The binder covered a helix of bacterial aspartokinase, the loops on either side of it and the edge of a neighbouring strand. It was a 63-residue minibinder that laid its own helix against the target's and ran its first strand alongside.

Target sequence: MRYKVKLRVLSSFEELTDEAGTLVCDEEDIMESNAVAGVAYSRDEAKMTLTSVADRPGIAAAIFGPLAEAGVNVDMIVQNISEEGRTDMTFSCPNDQVLRAERAMAEAKARGDISFDDLVTDQGVAKVSVVGIGMRSHAGVAAQMFKALAAENVNIKVITTSEIKISVLIDRKYMELAVQALHDAFGLEKTAA

Starting binder: SEYYEEDLSEESKELAEAFALNAGNNTDLDGQEYFIGKDENGKDVFVSVEKKDGKPKVRVWVR

Here is the predicted structure of the unmutated complex.
């Protein structure tokens, strides 16, 4: 007996089988440029920003190596445009790992391995992602996503993209509104009916 | 990085408009460059917000 459950939205887009249920998006139902199969979300997120980081070769490894060693599940990494050799580094992690991240960054700074002014934490965010099978064109999907969120006055705090998803951080209080707006924008409720 | 609109595909132009709706009232995106992914022509698309003359200006470019 073989499992078919990995083709459902919760299955993270592992290989599909032909016996997948209607909650799993058929590849035939997805237009190449609009291949959104679902909306994923995570309520329990924190946005963490190292401010005024000295921007030198190897800085990413100097930051994210210690975080990985401390067991921090880092996601959604963004770096600001450097000014005069200083930059801000933003990442997300689960809320229950914030203290570990703070300790790891304080220790790395104390060792002299990194230089930064402050570590600013926002624990009031949620991650919302549109997820597809083989997104050939991300620009069109992102345009639809951002338009839907703007129509509901949901501000985007961070954007990251992978081959199969576009993720944003938003204020946690708007997570359900955003998920509904994205379901409507991509026609996902009609498919589920 | 290119800032010229004539280099943008139709999807990238739509993205620029949608991103501008989000960025115009949103300071959280200021000073950051975001890789969005591919446009329909296979070019890498990037967005950012920068201040020009005290007003936020959306930048979209391809590479």
């Amino acid at each position: 007996m073989r499992y078919k459950v990995k083709l459902r939205v919760l299955s993270s887009f592992e290989e599909l089988t032909d016996e997948a249920g209607t909650l799993v998006c058929d590849e035939e139902d997805i237009m190449e440029s609009n291949a959104v199969a679902g909306v994923a979300y995570s309520r329990d997120e924190a946005k963490m920003t190292l401010t005024s980081v000295a921007d030198r070769p190897g800085i990413a490894a100097a930051i994210f190596g210690p975080l990985a060693e401390a067991g921090v599940n880092v996601d959604m990494i963004v770096q600001n445009i450097s000014e005069e050799g200083r930059t801000d580094m933003t990442f997300s992690c689960p809320n229950d790992q914030v203290l570990r991240a703070e300790r790891a960054m304080a220790e790395a700074k104390a060792r002299g391995d990194i230089s930064f002014d402050d570590l600013v934490t926002d624990q009031g965010v949620a991650k919302v992602s549109v997820v597809g099978i083989g997104m050939r064109s991300h620009a069109g999907v992102a345009a639809q996503m951002f338009k839907a969120l703007a129509a509901e006055n949901v501000n985007i705090k961070v954007i990251t993209t992978s081959e199969i998803k576009i993720s944003v951080l938003i204020d946690r209080k708007y997570m359900e509104l955003a998920v509904q707006a994205l379901h409507d924008a991509f026609g996902l409720e009609k498919t589920a009916a | 990085s290119e800032y010229y609109e004539e280099d943008l595909s139709e999807e990238s132009k739509e993205l620029a408009e949608a991103f501008a709706l989000n960025a115009g009232n949103n300071t959280d995106l200021d000073g950051q460059e975001y890789f969005i992914g591919k446009d329909e022509n296979g070019k890498d698309v990037f967005v950012s917000v920068e201040k020009k003359d005290g007003k936020p200006k959306v930048r979209v470019w391809v590479r």

All structures here were computer models, and every effect on binding was predicted from them rather than measured. Each variant was made from, and compared with, the best design so far, called the reference.

## Variant 1: N22Y

N22, in the binder helix, hydrogen-bonded to the backbone of target F146 and rested against I156. The predicted affinity with N22Y was severely compromised. No reliable bound arrangement emerged, so there were no new contacts to inspect. The ring was probably too large for a spot suited to a small polar group.

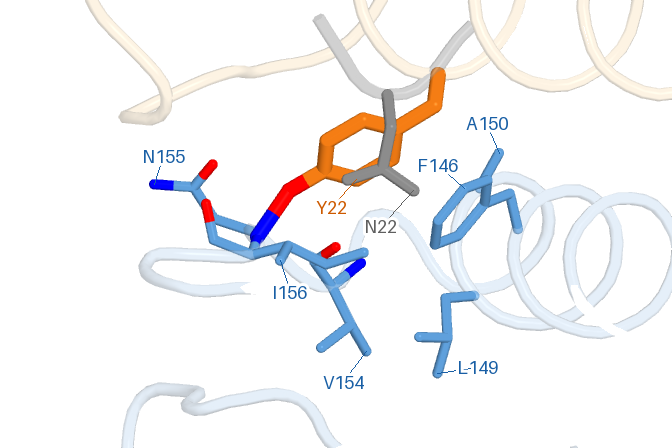
N22Y near target F146, A150 and I156, with the old side chain gray, the new one orange and target residues blue. In every panel, a dashed line is a polar contact in that particular model; the discussion ignores those that don't recur across predictions.

## Variant 2: E11D

Binder E11, early in the helix, hydrogen-bonded to target S137 and the G140 backbone, and lay against A139 and G140. The binding outlook for E11D was computed as positive, and it became the reference.

Aspartate kept all of these except the G140 hydrogen bond. The binder shifted, bringing its L29 against target I159 and costing its K38 a backbone hydrogen bond to target H138. The shorter acid may have let the helix seat better.

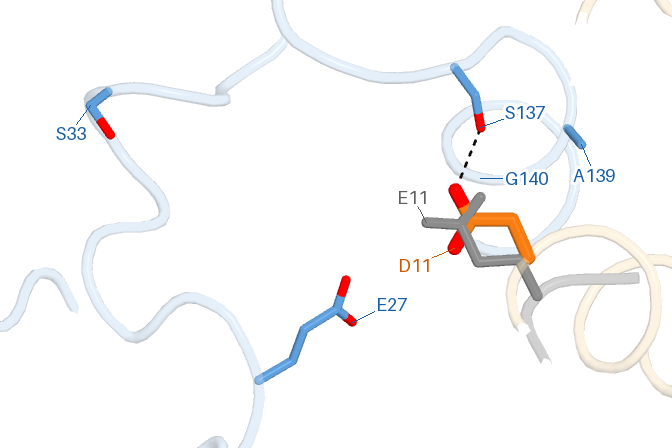
E11D beside target S137, A139 and G140.

## Variant 3: Q32K+V49A

Binder loop residue Q32 touched and hydrogen-bonded to target N80, while V49, in the binder's second strand, had no lasting target contact. With Q32K+V49A adopted, the target was expected to be held more tightly, and both were carried forward.

K32 stayed against N80 without the hydrogen bond, and A49 made no steady contact. A positive charge may have suited this region, but neither substitution was tested alone.

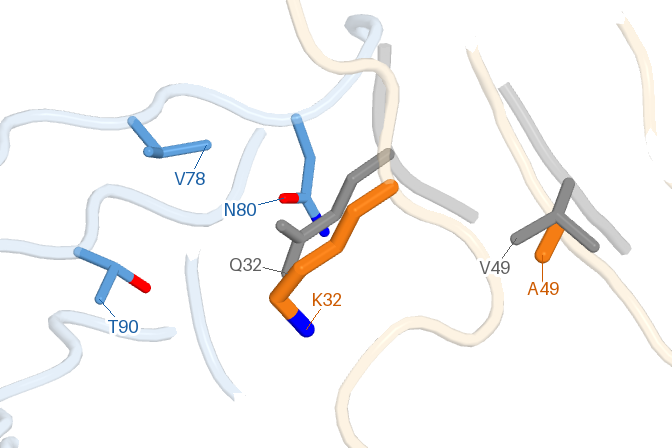
Q32K+V49A with target V78, N80 and T90.

## Variant 4: G31A+D39E

Binder G31, in the same loop, grazed target N80, and binder D39, in the first strand, brushed target S137 and A139. Here was the deal with G31A+D39E: it was predicted to bind worse, so it was dropped.

A31 formed a backbone hydrogen bond with target I81, E39 skimmed target R136 and S137, and binder K38 gained contact with target H138. These gains did not explain the setback.

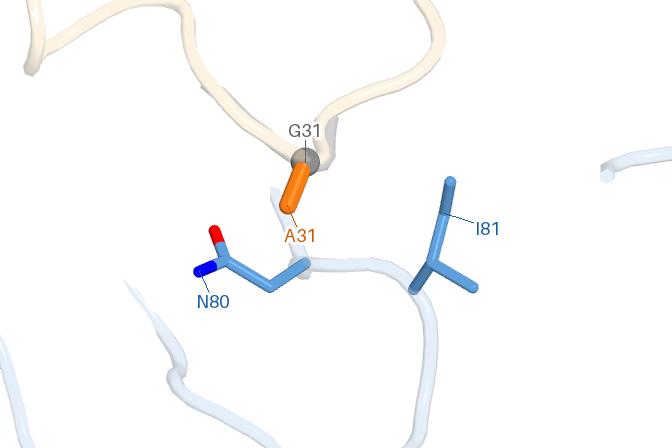
G31A near target N80 and I81, with the old binder overlaid on the new pose.

## Variant 5: V47L

V47, in the binder's second strand, had no persistent contact with the target. In the computational screen, V47L was predicted to weaken binding. Leucine just reached target F146, while binder I36 lost its contact with that ring. The extra bulk may have disturbed better packing nearby, and valine stayed.

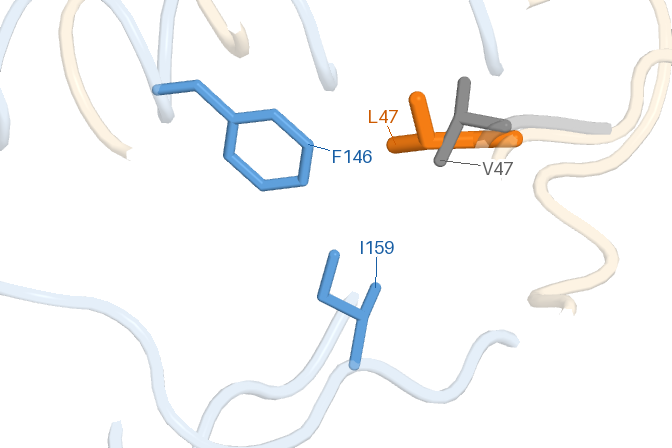
V47L with target F146 and I159.

## Variant 6: N26G

Binder N26, just past the helix, leaned on target N155 and hydrogen-bonded to the I156 backbone. Modelled against the target, N26G showed a gain in affinity and became the reference.

Glycine bonded to N155 through its backbone, and the pose moved. Binder N22 met target A150, and binder N25 hydrogen-bonded to target N153 and the A150 backbone. In exchange, binder F19 left target I159, and binder D28 lost a salt bridge to target K47. Glycine's flexibility plausibly let the end of the helix settle closer.

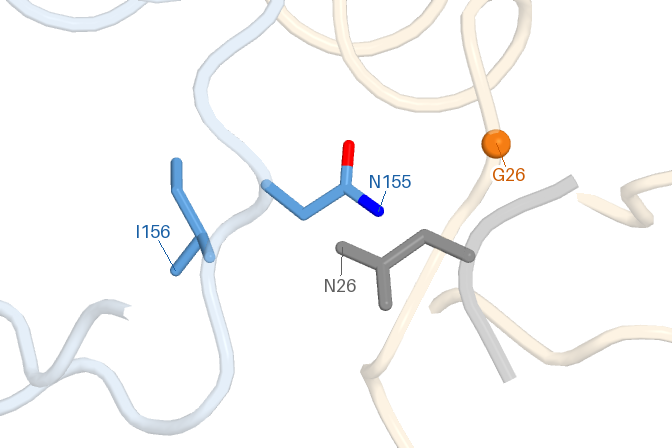
N26G beside target N155 and I156.

## Variant 7: V47L

In the new reference, binder V47 lightly touched target I159. Predicted affinity for V47L was again compromised. Leucine made only glancing contact with target F146 and I159, suggesting that its added size bought no useful packing in either background.

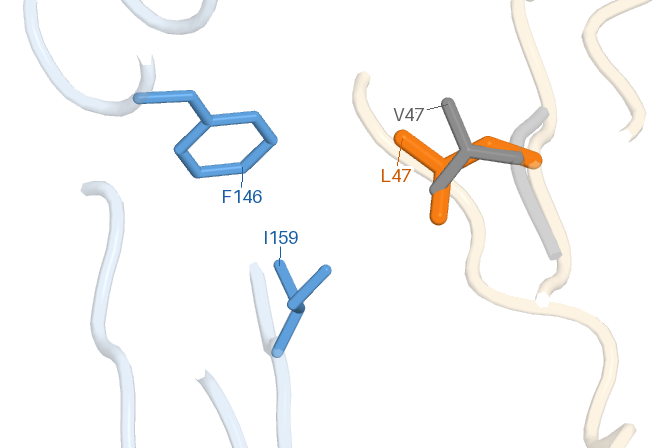
V47L near target F146 and I159.

## Variant 8: L15A+K51R

Binder L15, mid-helix, nestled among target A139, A142, A143 and F146. K51, in the binder's second strand, had no stable target contact. The computed binding outlook for L15A+K51R was strongly negative.

A15 reached only A143, and R51 stayed out of the interface. Binder I36 gained target A142 but lost its backbone bond to T161. Binder N22 lost its bond to the target V154 backbone, and binder D28 left target N155. An emptied hydrophobic patch seemed the likelier cause, though this pair could not establish that.

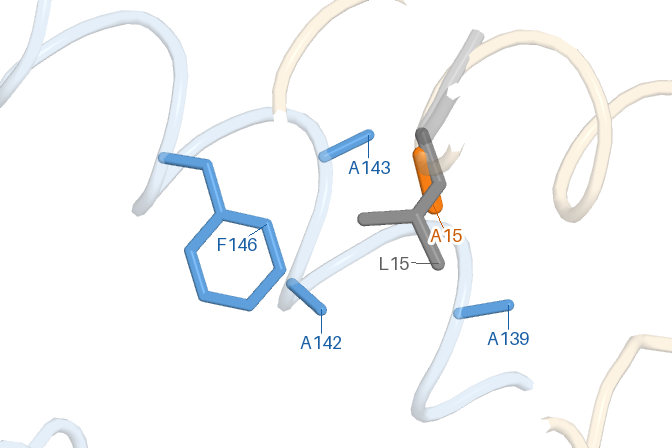
L15A against target A139, A142, A143 and F146.

## Variant 9: F35Y

Binder F35, in the first strand, hydrogen-bonded through its backbone to target T161. Had F35Y been adopted, the target would have been held about as tightly, by prediction. Tyrosine kept the bond, which did not involve the side chain, and the reference stood.

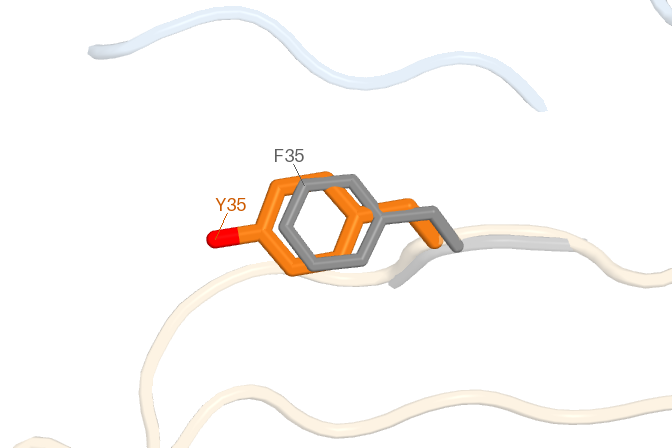
F35Y, with no target residue close enough to draw.

## Variant 10: L15A

This time binder L15, which contacted target A139, A142, A143 and F146, was changed alone. The story with L15A was that it bound far worse in the model.

Only A143 remained within its reach. As the binder shifted, its F19 gained target I159 and its I36 gained target A142, but I36 lost I159 and the T161 backbone bond, and binder D28 left target N155. Removing leucine was enough for a large predicted loss, probably because a methyl group could not cover this nonpolar patch.

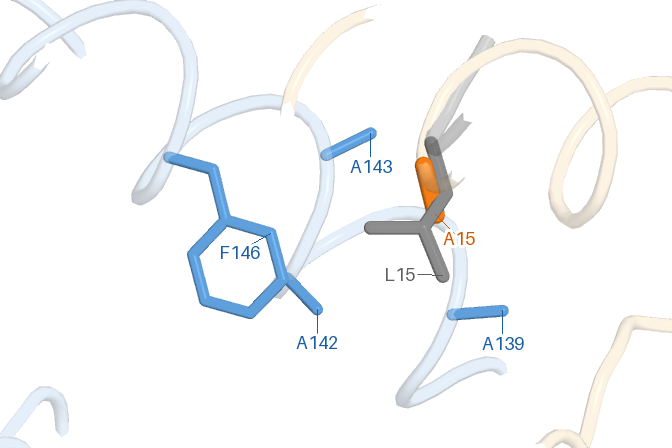
L15A facing target A139, A142, A143 and F146.

## Variant 11: L15A+F35Y

This variant changed both binder L15, on the patch around target F146, and binder F35, backbone-bonded to target T161. The screen predicted that L15A+F35Y would weaken binding.

A15 touched only target A143, and Y35 kept the backbone bond. In the shifted pose, binder E14 formed a salt bridge with target R136, while binder N25 and D28 lost contacts around target N153, N155 and K157. The new charge pair apparently could not make up for the missing leucine.

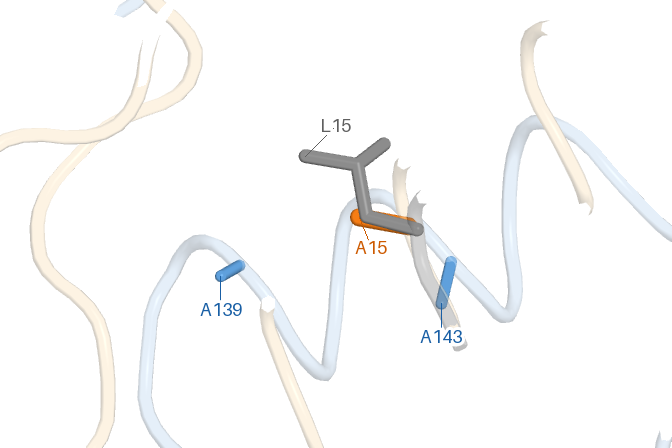
L15A near target A139 and A143, with the old binder overlaid on the new pose.

## Variant 12: F35I

Binder F35 engaged target T161 only through its main chain. Assessed against the target, F35I gave essentially no change in predicted affinity and was not kept. The pose moved but the bond survived, suggesting that an aromatic ring was unnecessary here.

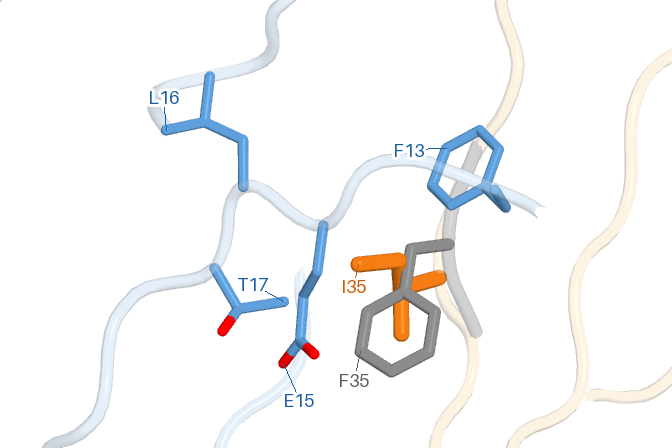
F35I with target F13, E15, L16 and T17.

## Variant 13: L21A+F35Y

Binder L21, in the helix, sat against target A150, and binder F35 made its backbone bond to target T161. Predicted affinity for L21A+F35Y was about unaltered, so the reference remained. A21 only grazed A150, and Y35 held the bond. This leucine seemed far more dispensable than L15, perhaps because it lay at the rim of the interface.

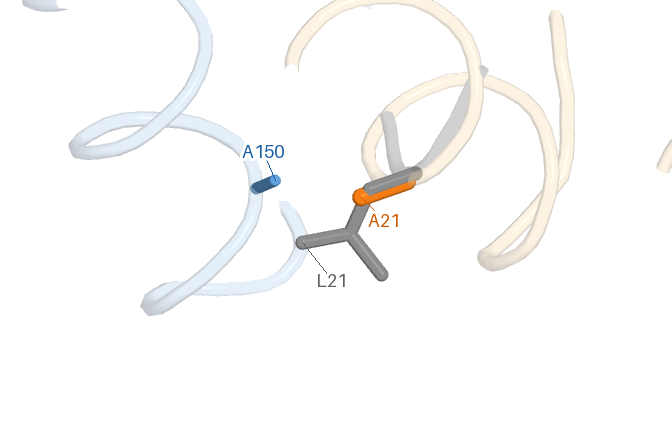
L21A beside target A150.

## Variant 14: E6K

E6, in the loop before the binder helix, made no regular contact with the target. The modelled binding outlook for E6K was negative. Lysine made no steady contact either, although the pose shifted. Direct contacts did not explain why this charge reversal hurt.

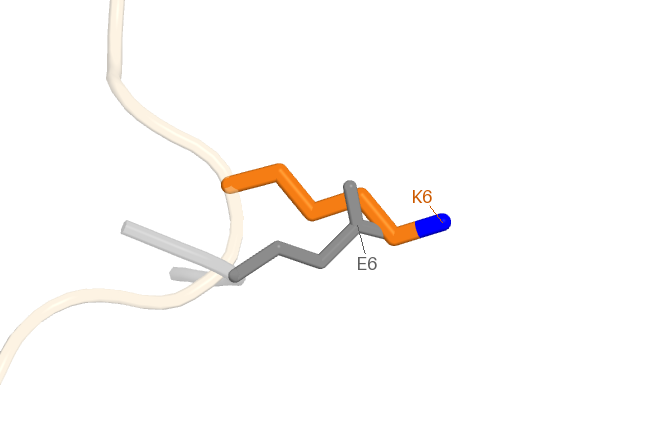
E6K, with the old binder overlaid on the new pose and no target residue close enough to draw.

## Variant 15: L15A+K57V

Binder L15 covered target A139, A142, A143 and F146, whereas K57, in the binder's third strand, had no lasting target contact. With L15A+K57V in place, the target was expected to be held more weakly.

A15 retained A139 and A143 but lost A142 and F146, and V57 stayed off the interface. Among other rearrangements, binder N22 swapped its hydrogen bond from the backbone of target V154 to that of F146, and binder D28 regained its salt bridge to target K47. The loss was consistent with L15A alone.

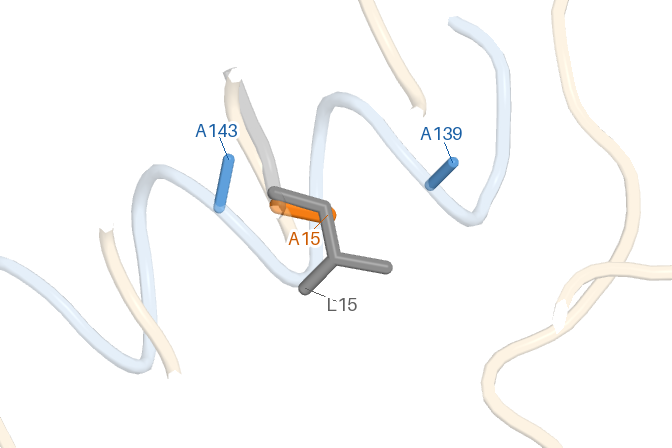
L15A with target A139 and A143, the old binder superimposed on the new pose.

## Variant 16: K51R

Binder K51, in the second strand, had no steady partner on the target. The deal with K51R was that it was predicted to bind about the same, and lysine stayed. Arginine found no partner either, though binder D28 slipped off target N155. This supported L15A as the source of the damage in variant 8.

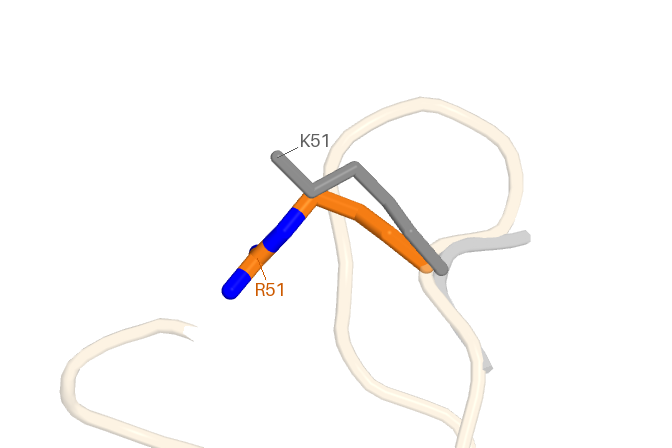
K51R, with no target residue near enough to draw.

## What the predictions favored

The best design was variant 6, carrying E11D+N26G+Q32K+V49A. It was predicted to bind far better than the start, with a confidently modelled interface.

Final binder: SEYYEEDLSEDSKELAEAFALNAGNGTDLDGKEYFIGKDENGKDVFVSAEKKDGKPKVRVWVR

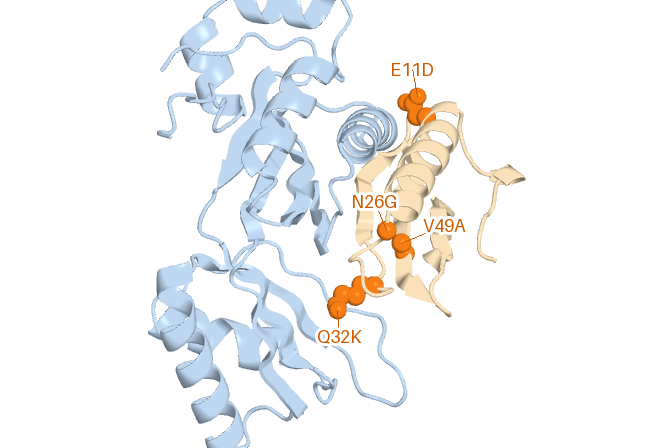
The final complex, with the target pale blue, the binder pale orange and side chains that differ from the start as orange spheres.

The predictions most clearly favored a substantial hydrophobic side chain at binder position 15, where leucine covered target F146 and the nearby alanines. Binder A18, F19 and I36 also met F146, and binder Y34 lay against target V78, V158 and I159, though none of these was varied.

Around that core, the models preferred a short acid at binder position 11, bonding to target S137, and glycine at 26, with binder N22 and N25 bonding to the target backbone. Binder K32 formed a salt bridge with target D88 in the final model, although its benefit was never separated from V49A. Binder position 35 contributed through its backbone and tolerated tyrosine or isoleucine, while 21 accepted alanine alongside F35Y.

The binder changes to avoid, by these predictions, were alanine at 15, tyrosine at 22, leucine at 47, lysine at 6 and the G31A+D39E pair.